Mutations in an antibody Fv directed at a DUF327 domain-containing protein

A largely helical surface that mixes acidic, basic and hydrophobic side chains poses a difficult chemical problem: a binder must cover the nonpolar groups without burying the neighbouring charges unpaired. The site considered here, on a DUF327 domain-containing protein from Bacillaceae, is such a surface. All structures and outcomes below are predictions from a structural model, plausible but not verified by measurement.

Target sequence: MEINKIANSPPVSSGKKAAPPLSPSVSFAELAAREQEKLRHERLRQLADDIERQGKKLAESRTVDDLRRYKQLVRQLLDEAVNHGLKLTEQYGFHWSGRSRVYHIVKTIDQKLLDVTNAVLEHERPRVDLLQALGEIQGLIVNLYT

Starting Fv: VH: QVQLQESGPGLVKPSETLSLTCTVSGFSVTLYSVHWVRQAPGKGLEWLGVITSSGNTNYNTPFTSRLTISVDTSKNQFSLKLSSVTAADTAVYYCARSYINAFDHWGQGTLVTVSS VL: EIVLTQSPDFQSVTPKEKVTITCRASQSVGEWLHWYQQKPDQSPKLLIKHATDLASGIPSRFSGSGSGTDFTLTINSLEAEDAATYYCQQSVSWPLTFGQGTKLEIK

Predicted starting complex, target first:
């Protein structure tokens, strides 16, 4: 289950027999829109990878500095995901039924950052609590892009 | 400890460019989006636009040709430029921090009057 | 664009009474509706986020309810300092939009 696999799903194009590709069938505006969407998916994928890497570092170190960096990256991803959803709404119209899942996941991840914080700051807590909280957030991040 | 403070000229002539700065402290500009919101005298709140934590902008439809929002991360400053102003642009201008697009901290606001 | 319509536009109320302000969205916004208080000559202050979640430092006499298109801000036992204009705001669609405001005055 991969975030970049879902975020980078290409449009279906193979069924068209128009040999003419040298034609102007694709406008400059369409090419620019495709390039911007590709760049947005790459940025979100990079954030998700950085979060996973920082989560592993936090799990090992259990330091306040690594906690702060982990929360910063997650919060940046959540803000980007909400703003990306808002951009799609502007471009294609808003239908809450199609957006409600993403926004629920975003709220759930934000709430679970408290669990990660508590697992680091409460010294008597077993390490498995931190690993569980980090794993839950990672799973939700994957679900955010499926 | 989170603070936002708008600054800039209080009087701008018609047809000129309104230019404001929002200086922030107490948070990382890479973690939060900053929005500009204005309020004409005696009127309600009007969202102008945003610059997101990743540097992307979005502007309210009537302003897309006249509005520029930018950030200077080395100075912890956000900027608003609104070109070709008229009397209808007279308002109190706020910058506001958001997280997941709820505005949790606001600047004090600065009145900009557009008059000859 | 999602239009938010508040009711009433204006209300004059007696201290200690319960006050209810409504916000109706032209399309569903789920739980992504926020409330702000703006006192005269002050900037807005976040009261309620995500329809029901009290913002930090806000007295418990304020509460929010609703989802989808119909939302309510409630002030249980109004205090004199609650005289202000109240705004709802949605965060599911660009442009972000505010309701027209509800002004509360103390009798």
């Amino acid at each position: 289950m991969e975030i970049n696999k879902i975020a980078n799903s290409p449009p279906v194009s193979s069924g068209k027999k128009a040999a003419p590709p040298l034609s102007p069938s694709v406008s400059f505006a369409e090419l620019a829109a495709r390039e911007q969407e590709k760049l947005r998916h790459e940025r979100l994928r990079q954030l998700a990878d950085d979060i996973e890497r920082q989560g592993k570092k936090l799990a090992e170190s259990r330091t306040v500095d690594d906690l702060r960096r982990y929360k910063q990256l997650v919060r940046q991803l959540l803000d980007e995901a909400v703003n990306h959803g808002l951009k799609l709404t502007e471009q294609y119209g808003f239908h809450w039924s199609g957006r409600s899942r993403v926004y629920h996941i975003v709220k759930t991840i934000d709430q679970k950052l408290l669990d990660v914080t508590n697992a680091v700051l409460e010294h008597e807590r077993p390490r498995v609590d931190l690993l569980q909280a980090l794993g839950e957030i990672q799973g939700l991040i994957v679900n955010l892009y499926t | 400890q989170v603070q936002l403070q708008e600054s800039g000229p209080g009087l701008v002539k018609p047809s000129e460019t309104l230019s404001l700065t929002c200086t922030v402290s107490g948070f990382s500009v890479t973690l939060y989006s900053v929005h500009w919101v204005r309020q004409a005298p005696g009127k309600g709140l009007e969202w102008l636009g945003v610059i997101t934590s990743s540097g992307n902008t979005n502007y309210n439809t009537p302003f897309t040709s006249r509005l520029t929002i930018s950030v200077d991360t080395s100075k912890n400053q956000f900027s608003l430029k609104l070109s070709s102003v008229t009397a209808a642009d007279t308002a109190v201008y706020y910058c506001a921090r958001s997280y997941i697009n709820a505005f949790d901290h606001w600047g004090q606001g600065t009145l900009v009057t557009v008059s000859s | 664009e999602i239009v938010l319509t508040q009711s009433p536009d204006f209300q004059s109320v007696t201290p200690k009474e319960k006050v209810t302000i409504t916000c109706r969205a032209s399309q569903s916004v789920g739980e992504w509706l926020h409330w702000y208080q703006q006192k005269p000559d002050q900037s807005p202050k976040l009261l309620i986020k995500h329809a029901t979640d009290l913002a930090s430092g806000i007295p418990s006499r304020f509460s929010g309810s609703g989802s989808g298109t119909d939302f309510t801000l409630t002030i249980n036992s109004l205090e004199a300092e609650d005289a202000a204009t109240y705004y709802c705001q949605q965060s599911v669609s660009w442009p972000l939009t505010f309701g027209q405001g509800t002004k509360l005055e103390i009798k």

Binder residues carry the prefix H: (heavy chain) or L: (light chain), and target residues carry none. Numbering is sequential along each chain. Each variant is made from, and compared with, the best design so far, called the incumbent.

In the starting model, H:S33, H:S54, H:N58 and H:Y99 hydrogen-bond to the acidic residues D79, E80, E90 and D110, respectively. H:I100 lies against V82 and V106, L:W32 against W96 and Y103, and L:D53 forms a salt bridge with K107.

(1) Consider L:W94P. Relative to the incumbent, predicted affinity is essentially neither raised nor lowered. In CDR-L3, the tryptophan rests on N83, L86 and E90; proline keeps the latter two and adds T89. H:N101 loses its hydrogen bond to N83 and replaces H:I100 against V82. The large indole appears dispensable here, but the starting design is retained.

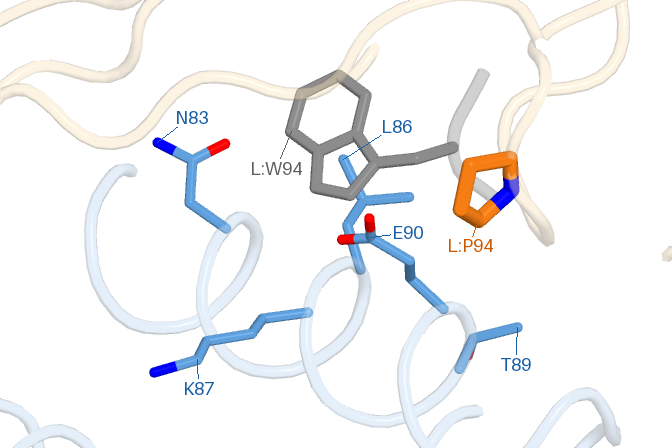
L:W94P, with the old side chain in gray, the new one in orange and target residues N83, L86, T89 and E90 in blue. These views use one predicted model apiece and draw its polar contacts as dashes; the discussion ignores those that don't recur across predictions.

(2) As a variant of the incumbent, H:T52H is predicted to be a much weaker binder. The CDR-H2 threonine sits against N83, and with histidine the Fv cannot be placed reliably. The imidazole may be too large for the available space.

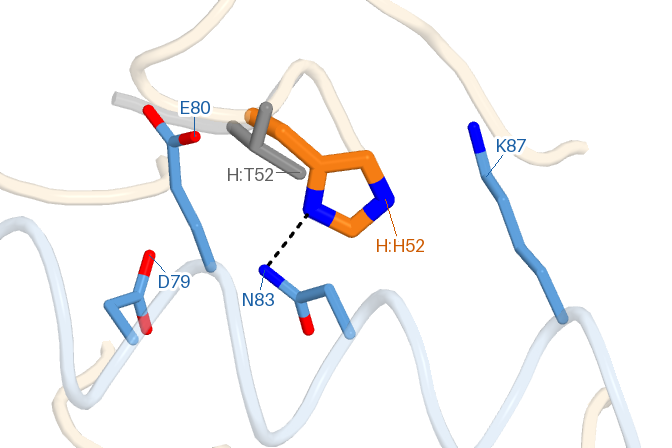
H:T52H beside target residues D79, E80, N83 and K87.

(3) After H:S33R + H:I100T + L:L96W, the binder is expected to show a large loss in affinity. The original residues supply a hydrogen bond to D79, hydrophobic contact with V82 and V106, and a marginal contact with L86, respectively. The variant has no dependable binding geometry. Added bulk at two positions or reduced hydrophobicity in CDR-H3 could be responsible.

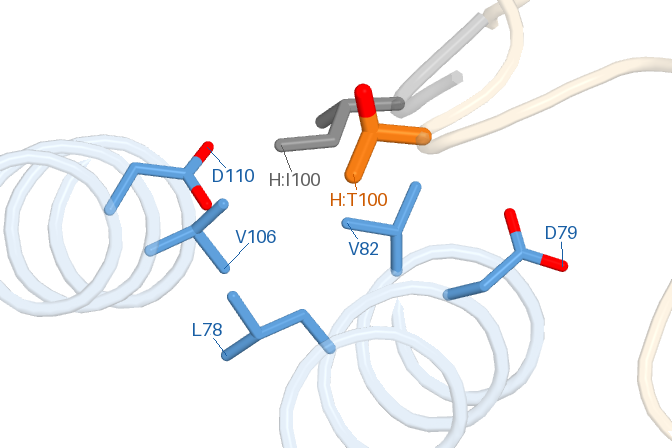
H:I100T among target residues L78, V82, V106 and D110.

(4) H:L31F + H:N58P + L:S91D strongly destabilizes the modelled complex. In the incumbent, H:L31 touches Q72, H:N58 bonds to E90, and L:S91 grazes L86 and Y103. The new contacts are uncertain. Proline cannot reproduce the amide's hydrogen bond, and aspartate brings charge near nonpolar groups, but neither effect is isolated.

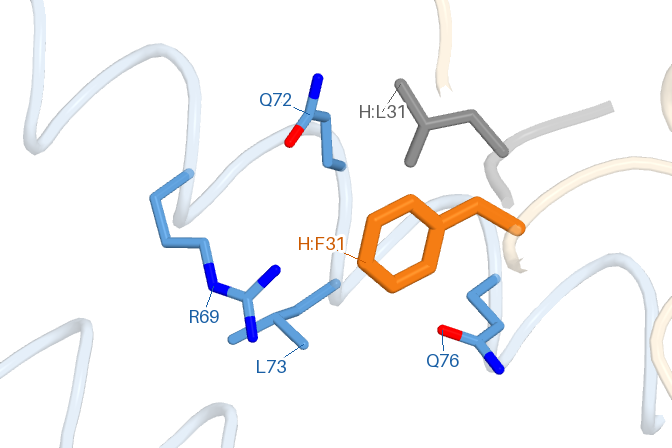
H:L31F near target residues R69, Q72, L73 and Q76.

(5) Consider H:Y99A. Predicted affinity is sharply lowered. This CDR-H3 tyrosine lies against R75 and D110 and hydrogen-bonds to the latter. Without its ring and hydroxyl, no convincing complex emerges, which suggests that it serves as an anchor.

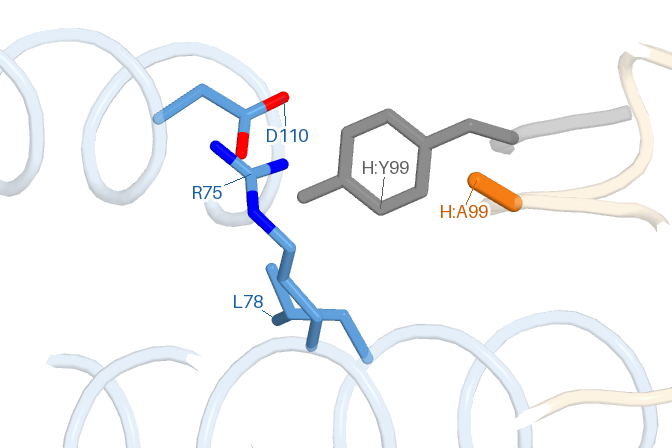
H:Y99A with target residues R75, L78 and D110.

(6) The H:S33K variant is a weaker binder in the model. Serine in this CDR-H1 position hydrogen-bonds to D79. Lysine could in principle pair with that carboxylate, yet the binding mode becomes ill-defined, perhaps because the side chain is too long for so close an approach.

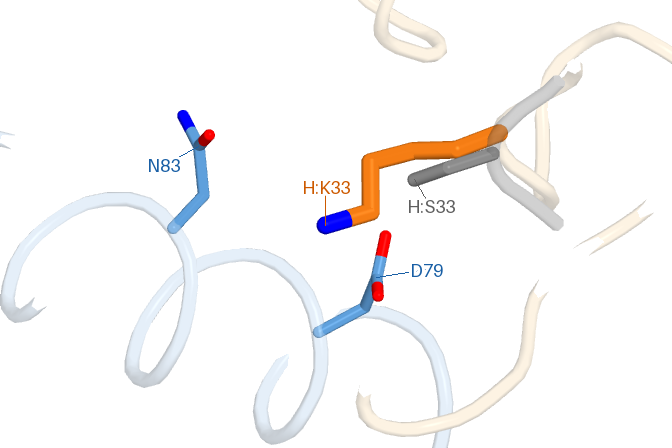
H:S33K beside target residues D79 and N83.

(7) After H:S33A, the binder is expected to show a gain in affinity. Alanine gives up the hydrogen bond and only brushes D79, and the salt bridge between L:D53 and K107 is also lost. These contacts do not explain the gain, although the result fits a preference for a small residue here. This variant becomes the incumbent.

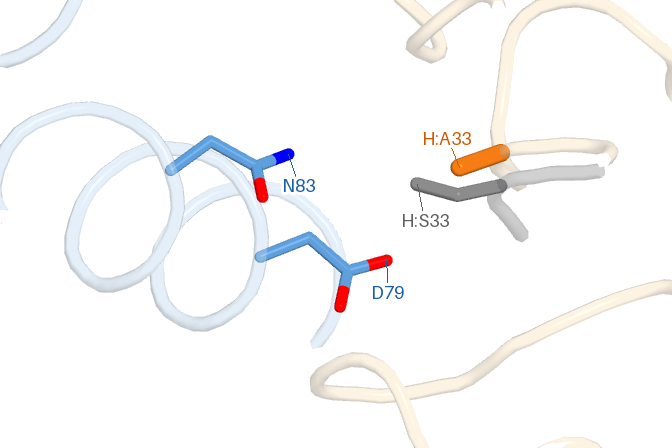
H:S33A beside target residues D79 and N83.

(8) H:T30N + H:N101G + L:W94Y stabilizes the modelled complex. L:Y94 keeps the tryptophan's contacts with L86 and E90 and adds packing against K87, a hydrogen bond to N83 and a backbone-to-backbone bond with L86. H:G101 relinquishes the asparagine's bond to N83 and just reaches V82, while H:N30, like threonine, scarcely meets Q76. The Fv shifts on the target: H:S53 exchanges its bond to E80 for bonds and packing with D79, H:N58 releases E90, and the H:I100 backbone releases D79. Glycine may permit the shift while tyrosine takes over N83, but the credit cannot be divided. All three mutations are carried forward.

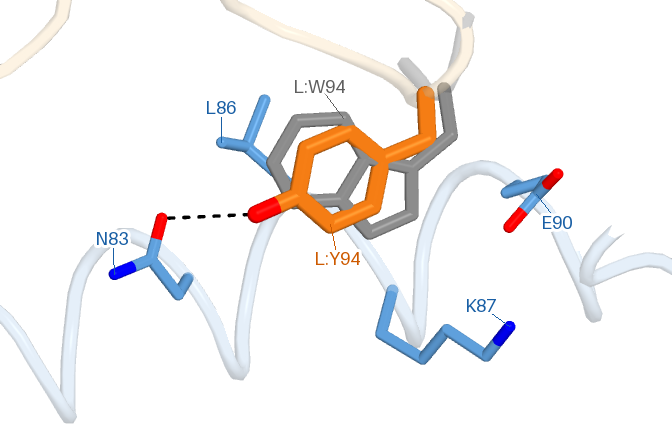
L:W94Y with target residues N83, L86, K87 and E90, the previous binder superimposed on the new pose.

(9) Consider H:L31D + L:V92F + L:L96M. Relative to the incumbent, computed affinity is lowered. H:D31 trades packing against Q72 and Q76 for a hydrogen bond to Q72. L:F92 keeps R99 and reaches Y103 but loses a backbone bond to T89, and L:M96 largely withdraws from L86. Elsewhere, H:S53 loses its backbone bond and packing with D79, and H:N58 switches from K87 to E90. Looser contact at L86 and D79 may account for the decline.

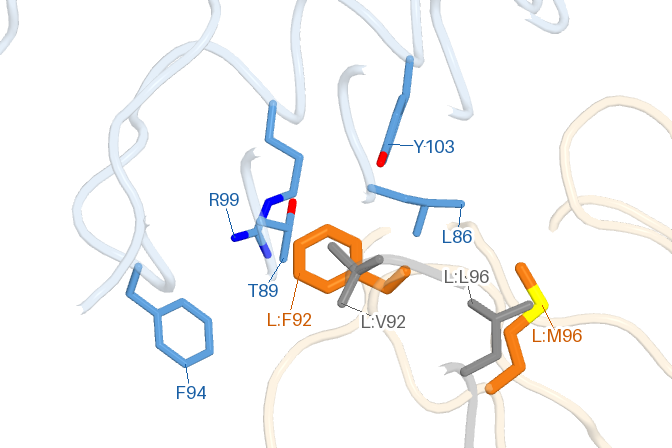
L:V92F + L:L96M with target residues L86, T89, R99 and Y103.

(10) As a variant of the incumbent, L:S93D is predicted to be a far weaker binder. The CDR-L3 serine touches T89 and hydrogen-bonds to the E90 backbone. Aspartate instead forms a salt bridge with R99, while L:V92 loses its backbone bond to T89 and L:Y94 its contact with K87. The new ion pair apparently cannot compensate for disturbing the loop's fit.

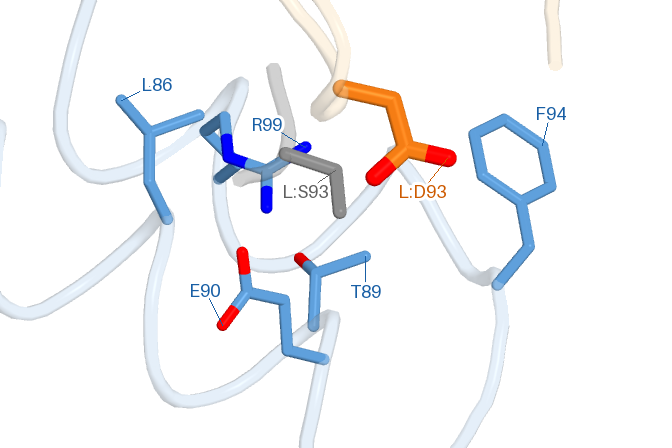
L:S93D near target residues T89, E90 and R99.

(11) After L:S28N + L:S91R + L:Y94H, a large loss in affinity is expected. L:S28 and L:S91 only skim R99 and L86, respectively, whereas L:Y94 engages N83, L86, K87 and E90. The model finds no reliable placement for the variant. Removal of the tyrosine and crowding by arginine are both plausible causes.

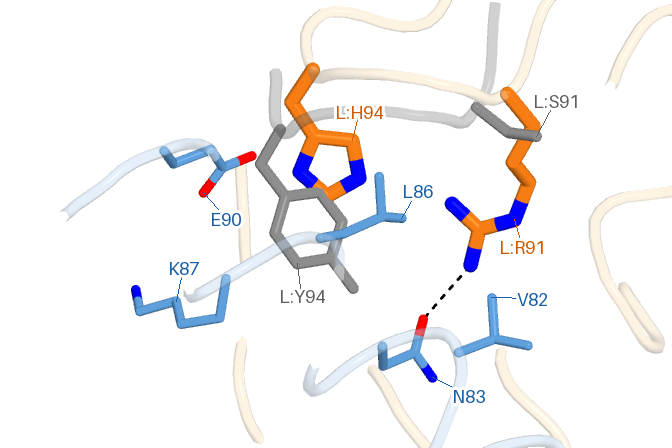
L:S91R + L:Y94H with target residues V82, N83, L86, K87 and E90.

(12) L:W32L destabilizes the modelled complex. Both side chains reach Y103 from CDR-L1, but with leucine, H:S53 no longer packs against D79, and the hydrogen bonds from H:N58 to K87 and from L:S93 to the E90 backbone disappear. The broad indole may help to orient the whole Fv.

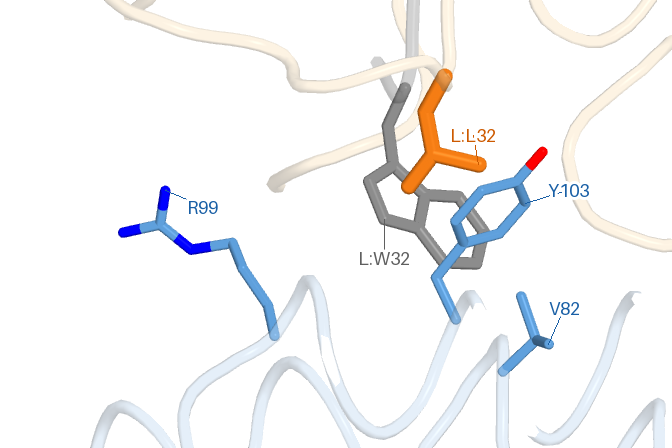
L:W32L among target residues V82, R99 and Y103.

(13) Consider L:Y94H alone. Predicted affinity is greatly lowered. The tyrosine's bonds to N83 and the L86 backbone, and its surrounding packing, give way to an undefined binding mode. This mutation could therefore suffice to explain variant 11. Histidine may be too short to reach N83. The earlier tolerance of proline suggests that the requirement depends on the shifted pose, in which H:N101 is absent.

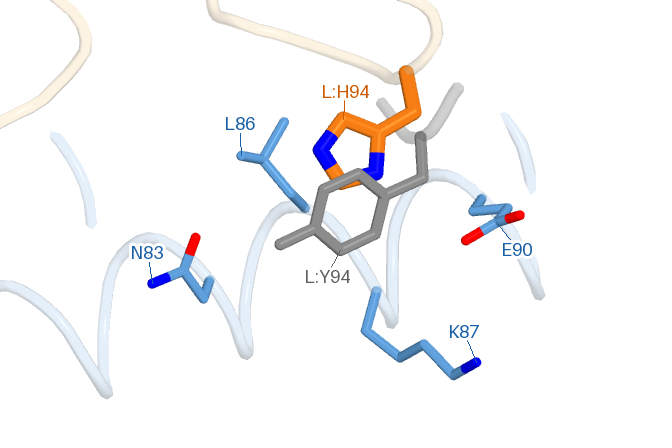
L:Y94H with target residues N83, L86, K87 and E90.

(14) The H:L31S + H:A33S + L:V92F variant is predicted to be a stronger binder. H:S31 replaces leucine's packing against Q72 and Q76 with a hydrogen bond to the Q72 backbone. Where alanine hardly met D79, the restored H:S33 bonds to it through both backbone and side chain, and also bonds to N83. L:F92 lies against T89 and R99, its backbone bond moving from the former to the latter. R99 also gains packing from L:W32 and a backbone bond from L:S91, and H:S28 meets Q72. Since alanine is preferred in variant 7 and L:F92 also occurs in variant 9, context probably matters, and no single mutation can be credited. All three are carried forward.

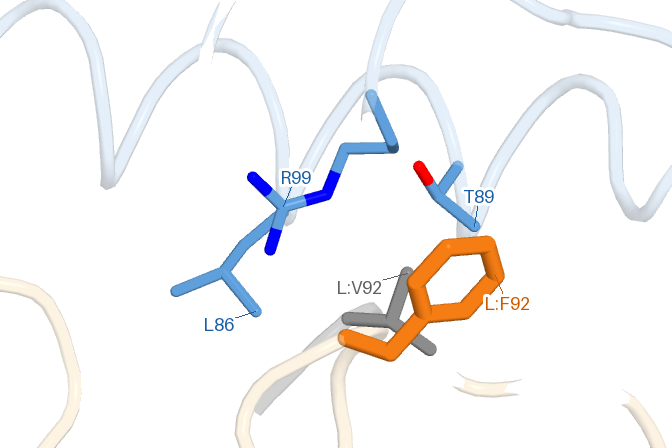
L:V92F beside target residues L86, T89 and R99.

(15) After H:S28Y + H:T52L + H:S53Y, the binder is expected to show a large loss in affinity. H:Y28 and H:L52 retain the contacts with Q72 and N83, respectively. H:Y53, however, rests on E80 and abandons serine's hydrogen bonds and packing with D79, and H:S31 loses its bond to the Q72 backbone. Disruption of the D79 network is a likely contributor.

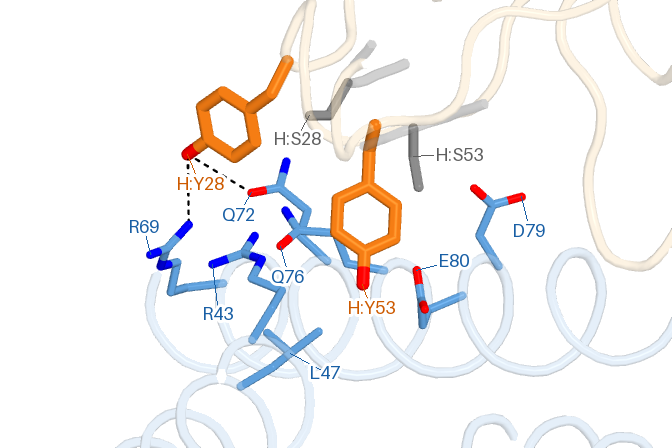
H:S28Y + H:S53Y with target residues R43, Q72, Q76, D79 and E80.

(16) H:S28Y + L:D53Q + L:S93I destabilizes the modelled complex. H:Y28 still touches Q72, while L:Q53 in CDR-L2 reduces the salt bridge with K107 to a hydrogen bond. L:I93 contacts T89 and E90 but lacks the hydroxyl that bonded to the E90 backbone. L:F92 gains contact with F94, and L:L96 leaves L86. The added packing seems not to repay these losses.

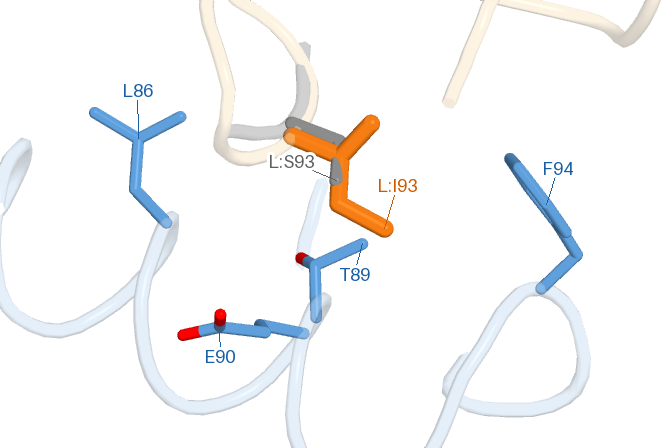
L:S93I near target residues L86, T89, E90 and F94.

The best design is variant 14, which is predicted to bind far more strongly than the starting Fv, with a confidently modelled interface. It carries H:T30N + H:L31S + H:N101G + L:V92F + L:W94Y, with H:S33 back to its original identity.

Final Fv: VH: QVQLQESGPGLVKPSETLSLTCTVSGFSVNSYSVHWVRQAPGKGLEWLGVITSSGNTNYNTPFTSRLTISVDTSKNQFSLKLSSVTAADTAVYYCARSYIGAFDHWGQGTLVTVSS VL: EIVLTQSPDFQSVTPKEKVTITCRASQSVGEWLHWYQQKPDQSPKLLIKHATDLASGIPSRFSGSGSGTDFTLTINSLEAEDAATYYCQQSFSYPLTFGQGTKLEIK

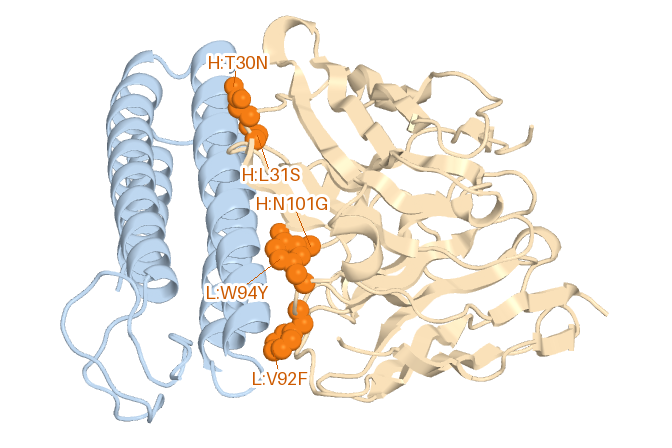
The whole final complex, with the target in pale blue, the binder in pale orange and side chains that differ from the start as orange spheres.

For this target, the predictions favor aromatic anchors supported by small hydrogen-bonding residues. Single mutations point to H:Y99 against R75 and D110, L:Y94 against N83, L86, K87 and E90, L:W32 against Y103, and L:S93 at the E90 backbone. Less direct evidence, from combined mutations, supports serines at H:31, H:33 and H:53 facing Q72 and D79, glycine at H:101, hydrophobic side chains at H:100, L:92 and L:96, and an acid at L:53 opposite K107. The predictions disfavor smaller replacements for the anchors in the final pose, histidine at H:52 and, more tentatively, bulk at H:53. They also argue against adding a charge merely because an opposite one lies nearby, as with lysine at H:33 or aspartate at L:93.